The target is a Knr4/Smi1-like domain-containing protein from Granulicella aggregans, possibly just one domain of it. The site combines a helical stretch with neighbouring strands and loops, and mixes acidic side chains with hydrophobic ones.

Target sequence: MSLLIASSRVSLPTQYLDLLRYSNGGEGPLALEPLWFALYSTSECIELFHSDSAVATSFPGFVFFGTNGGLEMIGFAITTDAPWRIVMLDPIAGTSSCVEIAPDISAFIRQIGVEG

Starting binder, a 92-residue minibinder: MKKLDKSQKVSVEGDTVRIEITINGVKLVQNVKISEIREKAFTLKEPKKLAKQLSKKLSDYSYDEILSTLRIAYMEAIVEIAKLFKELRELQ

The two are predicted to dock like this:
């Protein structure tokens, strides 16, 4: 049984889908921690957002759509109802290292939109 | 026949984590000290530079395909490192 939902484990916010349509990835500086962002492309996200992915299996409370350019991951914290916070997490330290970097996807996009 | 094969292998050898990524038979190795991982004092190798180098060896594939494959393989390797460190903490 293949469902459109099966390619993504969650219903993605419209504003994030619009970002993917605009840039389809990209990277640049952030004014706040983590000081850098690197976004996955649509094709990378299809694999990463699948429920069977290693990242989804290991971190079920999160949907990561980027990194800080290193090993720390950036994404949605989906343990609560939408709209989801945008967090950074050190996967090696574990979920206790989770910190909020934006209150929602729209706020995150405003942080990166100046850089383009 | 356009799919790139990818695999990763993460192992601990003494105080070092060995990260092996293989893309269509081409092996990339990064060794990182456990202390540098714990203190976030390392970076993964520059994936754009590696993808450019790999595109010369894997001429049937575009730079973008190789870069995307490499980024996914690095993410999978990071997850494997996280599993290893979780297991080590649970043995205490």
């Amino acid at each position: 049984m293949s469902l459109l939902i099966a390619s993504s484990r969650v219903s993605l916010p419209t504003q994030y889908l619009d970002l993917l349509r605009y840039s389809n990835g990209g990277e640049g500086p952030l004014a706040l921690e983590p000081l850098w962002f690197a976004l996955y492309s649509t094709s990378e996200c299809i694999e990463l957002f699948h429920s069977d992915s290693a990242v989804a299996t290991s971190f079920p409370g999160f949907v990561f759509f980027g990194t800080n350019g290193g090993l720390e991951m950036i994404g949605f914290a989906i343990t609560t109802d939408a709209p989801w916070r945008i967090v950074m997490l050190d996967p090696i330290a574990g979920t206790s290292s989770c910190v909020e970097i934006a209150p929602d996807i729209s706020a995150f996009i405003r942080q990166i939109g100046v850089e383009g | 026949m356009k799919k790139l094969d990818k695999s990763q292998k993460v192992s601990v050898e003494g105080d070092t984590v060995r990260i092996e990524i293989t893309i269509n038979g081409v092996k990339l190795v990064q060794n990182v000290k456990i202390s540098e991982i714990r203190e976030k004092a390392f970076t993964l190798k520059e994936p754009k530079k590696l993808a450019k180098q790999l595109s010369k060896k894997l001429s049937d594939y575009s730079y973008d395909e190789i870069l995307s494959t490499l980024r996914i393989a690095y993410m999978e390797a990071i997850v494997e490192i996280a599993k290893l460190f979780k297991e080590l903490r649970e043995l205490q």

All the complexes here are computer models, and the binding outcomes are predictions drawn from them, with nothing measured.

At the start, the binder's second helix makes most of the contacts, running from target Glu44 and Leu48 past Tyr40, Met73 and Val55 to Pro91 and Ile92. Binder Lys6 and Lys48 form salt bridges with target Glu47 and Glu27, respectively. Each mutant is compared with the baseline, the best design so far.

The first mutant, p.Lys40Glu/p.Arg71Lys/p.Arg89Phe, comes out behind in the prediction. On the second helix, Lys71 forms a salt bridge with target Glu44, which the arginine only grazed. However, Glu40 puts a negative loop charge near target Asp90, and Phe89 gives up the arginine's hydrogen bond to the backbone of target Ile92. Either cost could outweigh the new bridge.

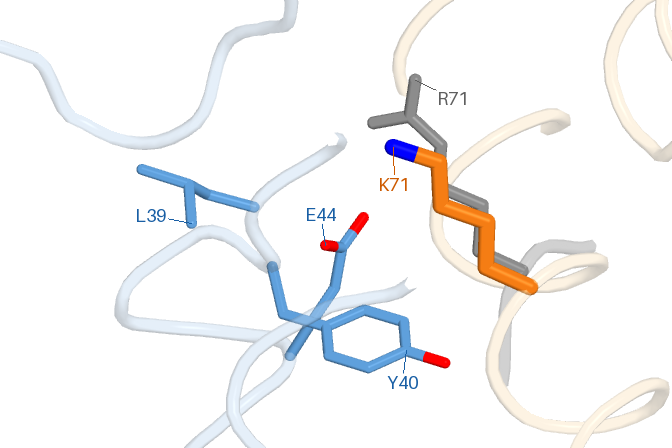
Binder p.Arg71Lys near target Leu39, Tyr40 and Glu44, with the old side chain gray, the new one orange and target residues blue. Only one of the repeated predictions is pictured each time, with dashes for its possible hydrogen bonds; a bond that most other predictions lack is treated as absent in the text.

The mutant p.Ser68Lys/p.Met75Tyr/p.Lys83Ser is predicted to bind far more weakly. All three positions are on the second helix, where Ser68 hydrogen-bonds to target Glu44, Met75 lies against target Tyr40 and Met73, and Lys83 just reaches target Ser58. The model cannot place this mutant reliably, so there are no new contacts to read. Crowding by the larger lysine or tyrosine is only a guess.

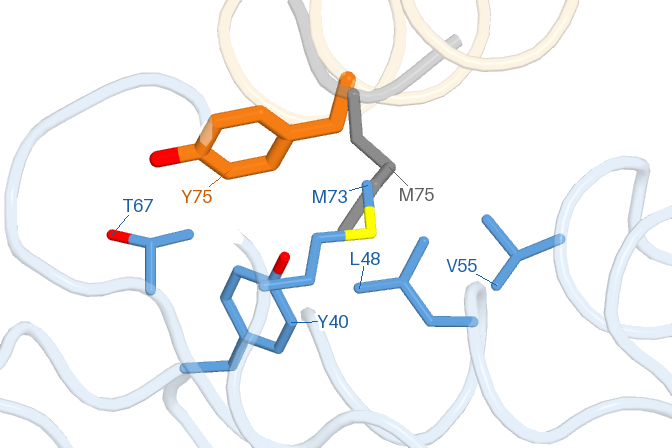
Binder p.Met75Tyr with target Tyr40, Leu48, Val55, Thr67 and Met73.

With p.Arg38Lys/p.Pro47Leu/p.Ile81Leu, the binder is predicted to bind more tightly. Loop residue 38, previously without a steady contact, now rests against target Leu71 and forms a salt bridge with target Glu72. Leu81 keeps the contact with target Ile92. Position 47 stays off the interface, though replacing proline may relax the first helix. Elsewhere, binder Leu44 gains a backbone hydrogen bond to target Gly69, and binder Arg71 one to the backbone of target Ala38. The credit cannot be divided, and all three mutations enter the baseline.

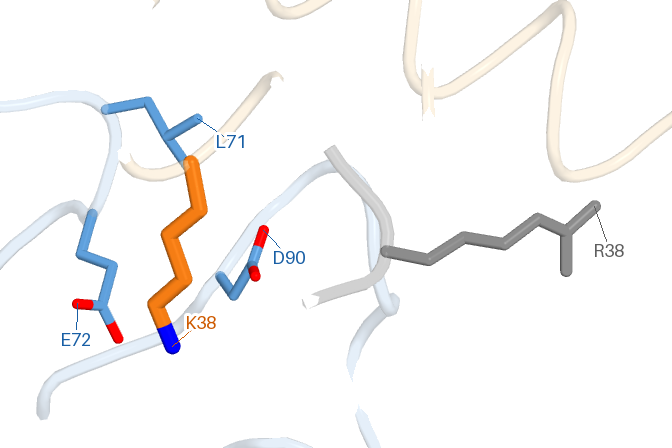
Binder p.Arg38Lys near target Leu71, Glu72 and Asp90, with the old binder laid onto the new pose.

Next, p.Thr43Val leaves predicted binding about the same. The loop threonine only brushes target Gly69 and Gly70, whereas valine sits against Gly70 and makes a backbone hydrogen bond to Gly69. The closer fit brings no clear benefit, so threonine stays.

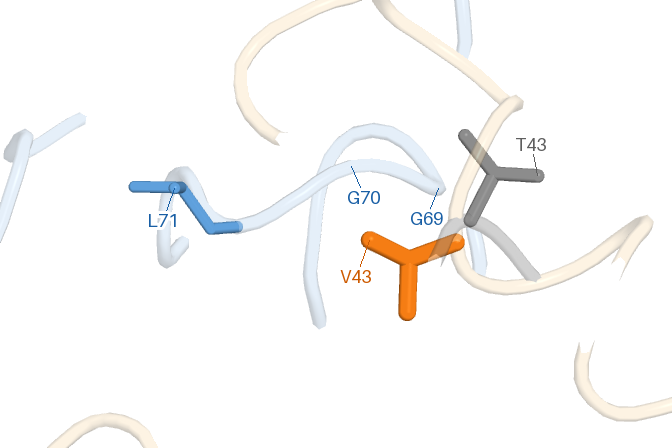
Binder p.Thr43Val beside target Gly69, Gly70 and Leu71.

The combination p.Lys38Arg/p.Arg71Lys/p.Met75Ala is predicted to bind worse. Residue 38 switches its salt bridge from target Glu72 to Asp90. In this baseline, binder Arg71 hydrogen-bonds to the backbone of target Ala38 and Leu39, lies against Tyr40 and pairs with Glu44, and lysine keeps only the salt bridge. Ala75 is too short to cover target Tyr40 and Met73 as methionine does. The losses on the helix seem the likeliest cause.

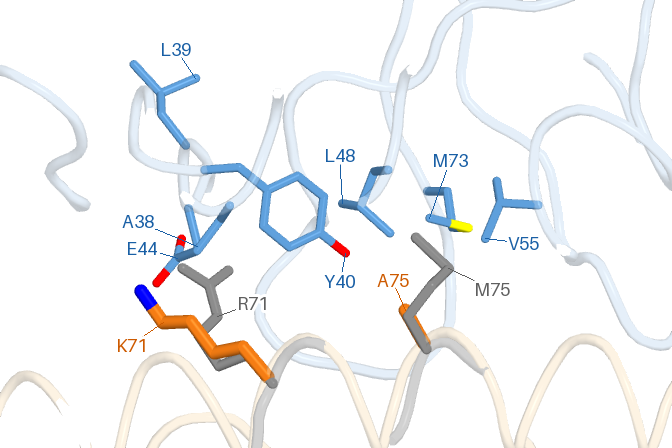
Binder p.Arg71Lys/p.Met75Ala with target Ala38, Leu39, Tyr40, Glu44 and Met73.

On its own, p.Lys38Arg comes out level in the prediction and is not kept. Arginine still touches target Leu71 and again trades Glu72 for Asp90. Either acid appears to serve, which points to positions 71 and 75 for the previous loss.

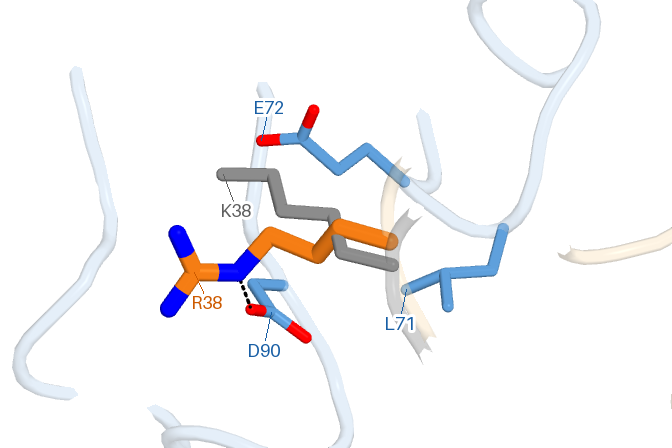
Binder p.Lys38Arg among target Leu71, Glu72 and Asp90.

By the model, p.Arg71Phe is far less likely to bind. The ring lies against target Tyr40 and Glu44, but it can neither donate hydrogen bonds to the backbone of Ala38 and Leu39 nor balance the charge of Glu44. Binder Met75 also loses target Tyr40. This spot seems to need arginine's polar end, for which hydrophobic bulk is a poor substitute.

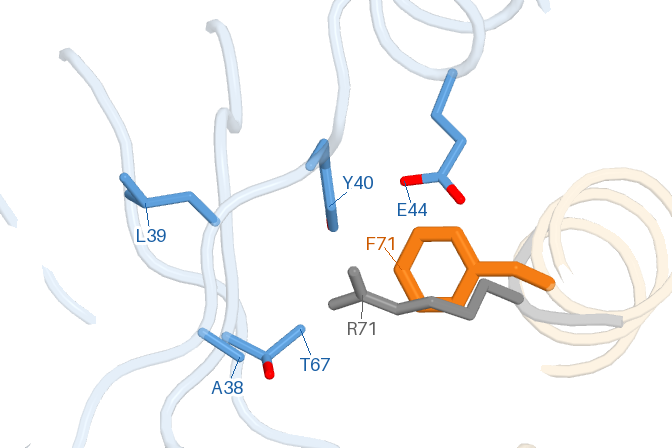
Binder p.Arg71Phe with target Ala38, Leu39, Tyr40, Glu44 and Thr67.

Removing a loop side chain with p.Lys38Gly makes no real difference to predicted binding. The salt bridge to target Glu72 disappears and the contact with target Leu71 fades, while binder Ile78 picks up Leu71. The bridge therefore looks dispensable, and is a doubtful explanation for the earlier triple mutant's gain. The baseline retains lysine.

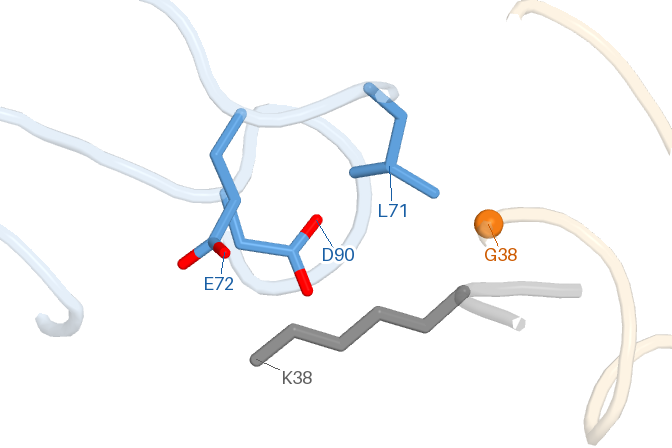
Binder p.Lys38Gly near target Leu71, Glu72 and Asp90.

The mutant p.Ser68Gly/p.Met75Gln/p.Leu81Lys is predicted to bind about as well as the baseline, which stands. Gly68 loses the hydrogen bond to target Glu44, and Lys81 leaves target Ile92, which binder Ile37 now touches. Gln75, similar in length to methionine, still reaches target Met73 and hydrogen-bonds to target Tyr40. Position 75 can apparently be polar, although gains and losses may be cancelling here.

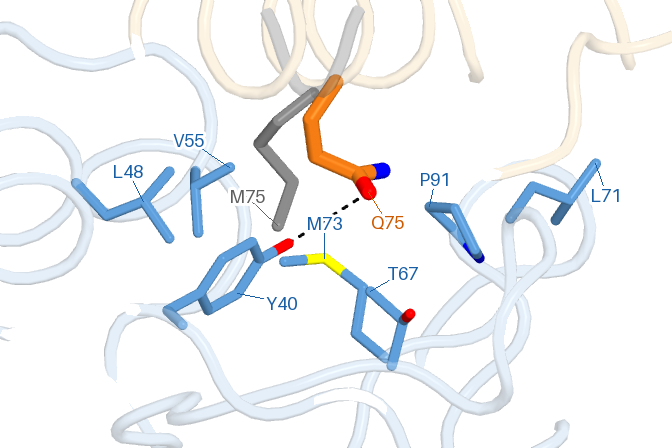
Binder p.Met75Gln with target Tyr40, Leu48, Val55 and Met73.

The single mutation p.Ile72Phe falls behind in the prediction. On the second helix, isoleucine fits against target Glu44 and Leu48. Phenylalanine keeps those and adds Glu47, but binder Met75 loses target Tyr40. The ring may be too bulky for this partly acidic surface and disturb the neighbouring fit.

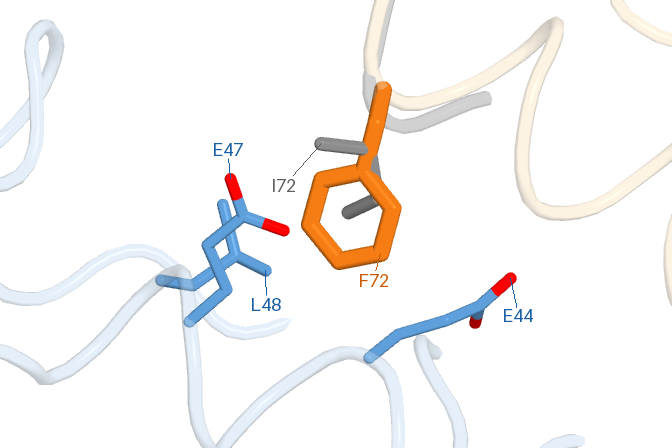
Binder p.Ile72Phe against target Glu44, Glu47 and Leu48.

For p.Ile37Val/p.Leu44Lys/p.Leu81Trp, the prediction is much worse binding. Loop residue 37 remains marginal, and Trp81 touches target Ile92 as leucine does. On the first helix, Lys44 abandons leucine's close contact and backbone hydrogen bond with target Gly69 and pairs with target Glu27. Binder Lys48 loses its own bridge to Glu27, and binder Arg71 loses its backbone hydrogen bonds to target Ala38 and Leu39. Lys44 may be pulling the interface out of place, but it is not tested alone.

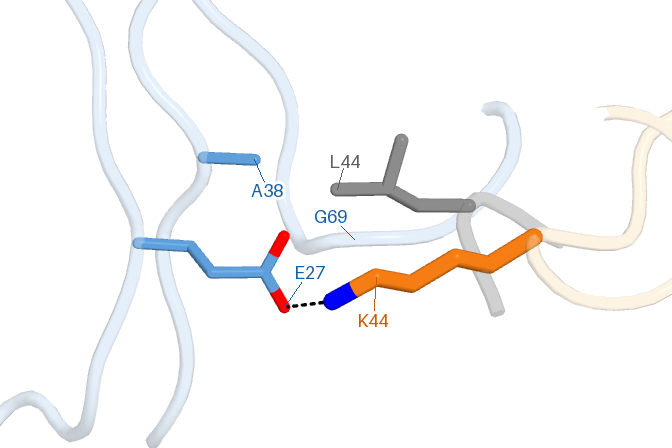
Binder p.Leu44Lys near target Glu27, Ala38 and Gly69.

With p.Arg71Met, the model finds the binder less likely to bind. Methionine preserves the contact with target Tyr40 but lacks both the backbone hydrogen bonds and the salt bridge to target Glu44. As with phenylalanine, losing the polar interactions is the probable cause. The flexible chain may be easier to accommodate than the ring, which would explain the smaller penalty.

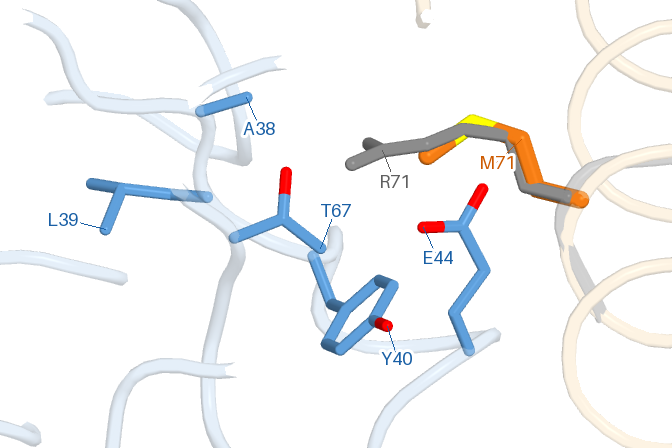
Binder p.Arg71Met with target Ala38, Leu39, Tyr40, Glu44 and Thr67.

Late in the second helix, p.Phe85Asn leaves the prediction essentially unchanged and is not adopted. Asparagine only skims target Ile92, which phenylalanine covers, and binder Arg89 loses its hydrogen bond there. Binder Ile37 and Ile78 move in against Ile92, so other side chains can apparently take over.

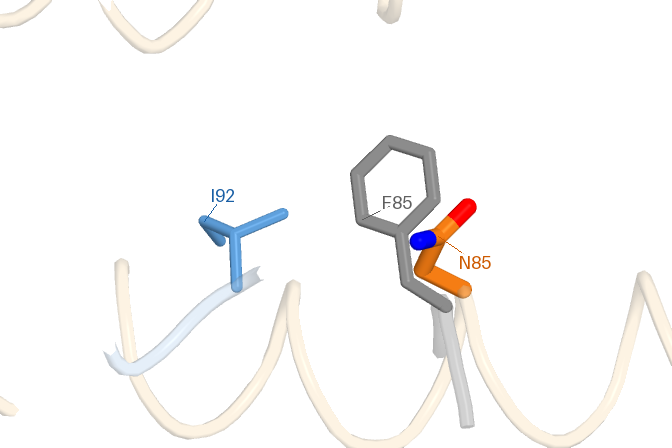
Binder p.Phe85Asn beside target Ile92.

In the binder's third strand, p.Val32Ala comes out ahead in the prediction and joins the baseline. Neither side chain has a steady target contact. Elsewhere, binder Ile72 gains target Tyr40 and Glu47, binder Met75 shifts from target Tyr40 to Leu71, and binder Leu81 leaves target Ile92. Binder Glu76 also no longer sits close to the like-charged target Glu47. The smaller residue may let the helix settle differently, but the contacts do not establish a cause.

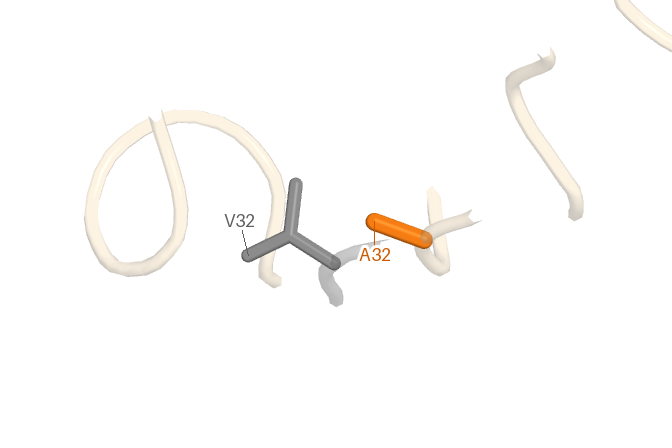
Binder p.Val32Ala, with no target residue close enough to be drawn.

Against this baseline, p.Leu54Ile/p.Met75Ala/p.Val79Ile is predicted to bind more weakly. Position 54, on the first helix, stays off the interface. Ile79 keeps valine's contacts with target Ala54, Val55 and Phe59 and adds Pro91, while Ala75 loses target Leu71 and Met73. Alanine at 75 has now appeared in two losing combinations, which suggests that it leaves a gap without proving it.

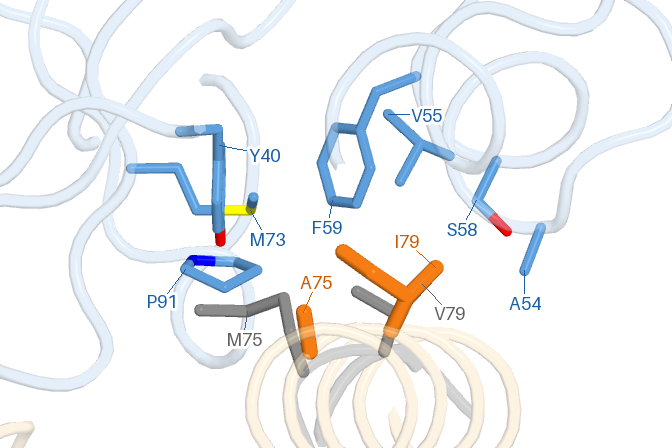
Binder p.Val79Ile/p.Met75Ala with target Tyr40, Ala54, Val55, Phe59, Met73 and Pro91.

On the second helix, p.Met75Leu/p.Ala82Val/p.Lys83Ile is predicted to bind worse. Leu75 keeps target Met73 but trades Leu71 for Leu48 and Val55. Val82 adds target Pro91 to its Ile92 contact, and residue 83 stays peripheral, near target Ser58. Meanwhile, binder Ile78 loses target Ile92, binder Val79 loses target Phe59, and binder Glu76 again approaches target Glu47. The branched side chains may shift the helix, though none can be singled out.

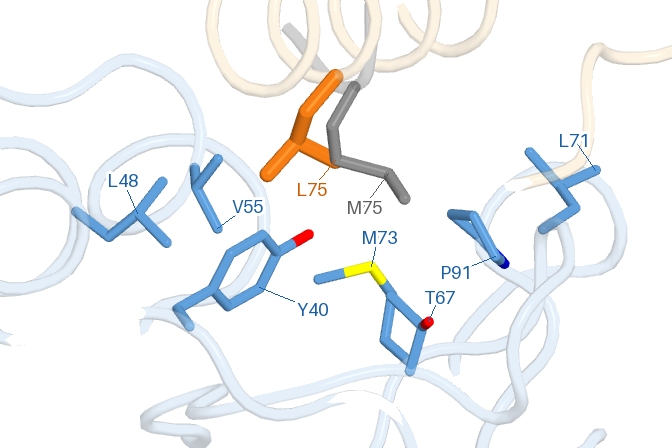
Binder p.Met75Leu with target Leu48, Val55, Leu71 and Met73.

The best design overall is p.Val32Ala/p.Arg38Lys/p.Pro47Leu/p.Ile81Leu. It is predicted to bind far better than the starting design, with a confidently modelled interface.

Final sequence: MKKLDKSQKVSVEGDTVRIEITINGVKLVQNAKISEIKEKAFTLKELKKLAKQLSKKLSDYSYDEILSTLRIAYMEAIVELAKLFKELRELQ

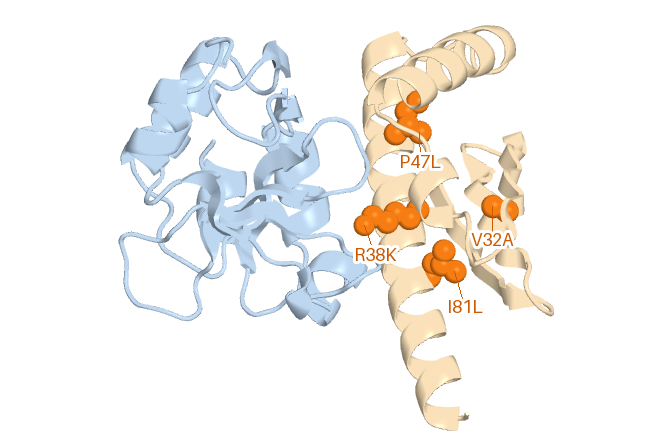
The whole final complex, with the target pale blue, the binder pale orange and side chains that differ from the start as orange spheres.

For this target, the predictions most clearly favor arginine at binder position 71, where it can hydrogen-bond to the backbone of target Ala38 and Leu39, lie against Tyr40 and pair with Glu44. Along the same helix, they favor isoleucine over an aromatic ring at 72 and, less certainly, a long unbranched side chain at 75 that reaches target Met73. Binder Val79 meets target Ala54, Val55 and Phe59, while binder Ile78, Ala82 and Phe85 share the hydrophobic patch at target Pro91 and Ile92. The best model also keeps binder Leu44 against target Gly69, and binder Lys6 and Lys48 paired with target Glu47 and Glu27.

Positions 38, 43 and 85 tolerate the substitutions tried, and alanine is preferred to valine at 32, away from the interface. The clearest things to avoid are a hydrophobic residue at 71 and phenylalanine at 72. On the weaker evidence of combined mutations, the predictions also discourage alanine or tyrosine at 75, lysine at 44 and acidic side chains close to target Asp90 or Glu47.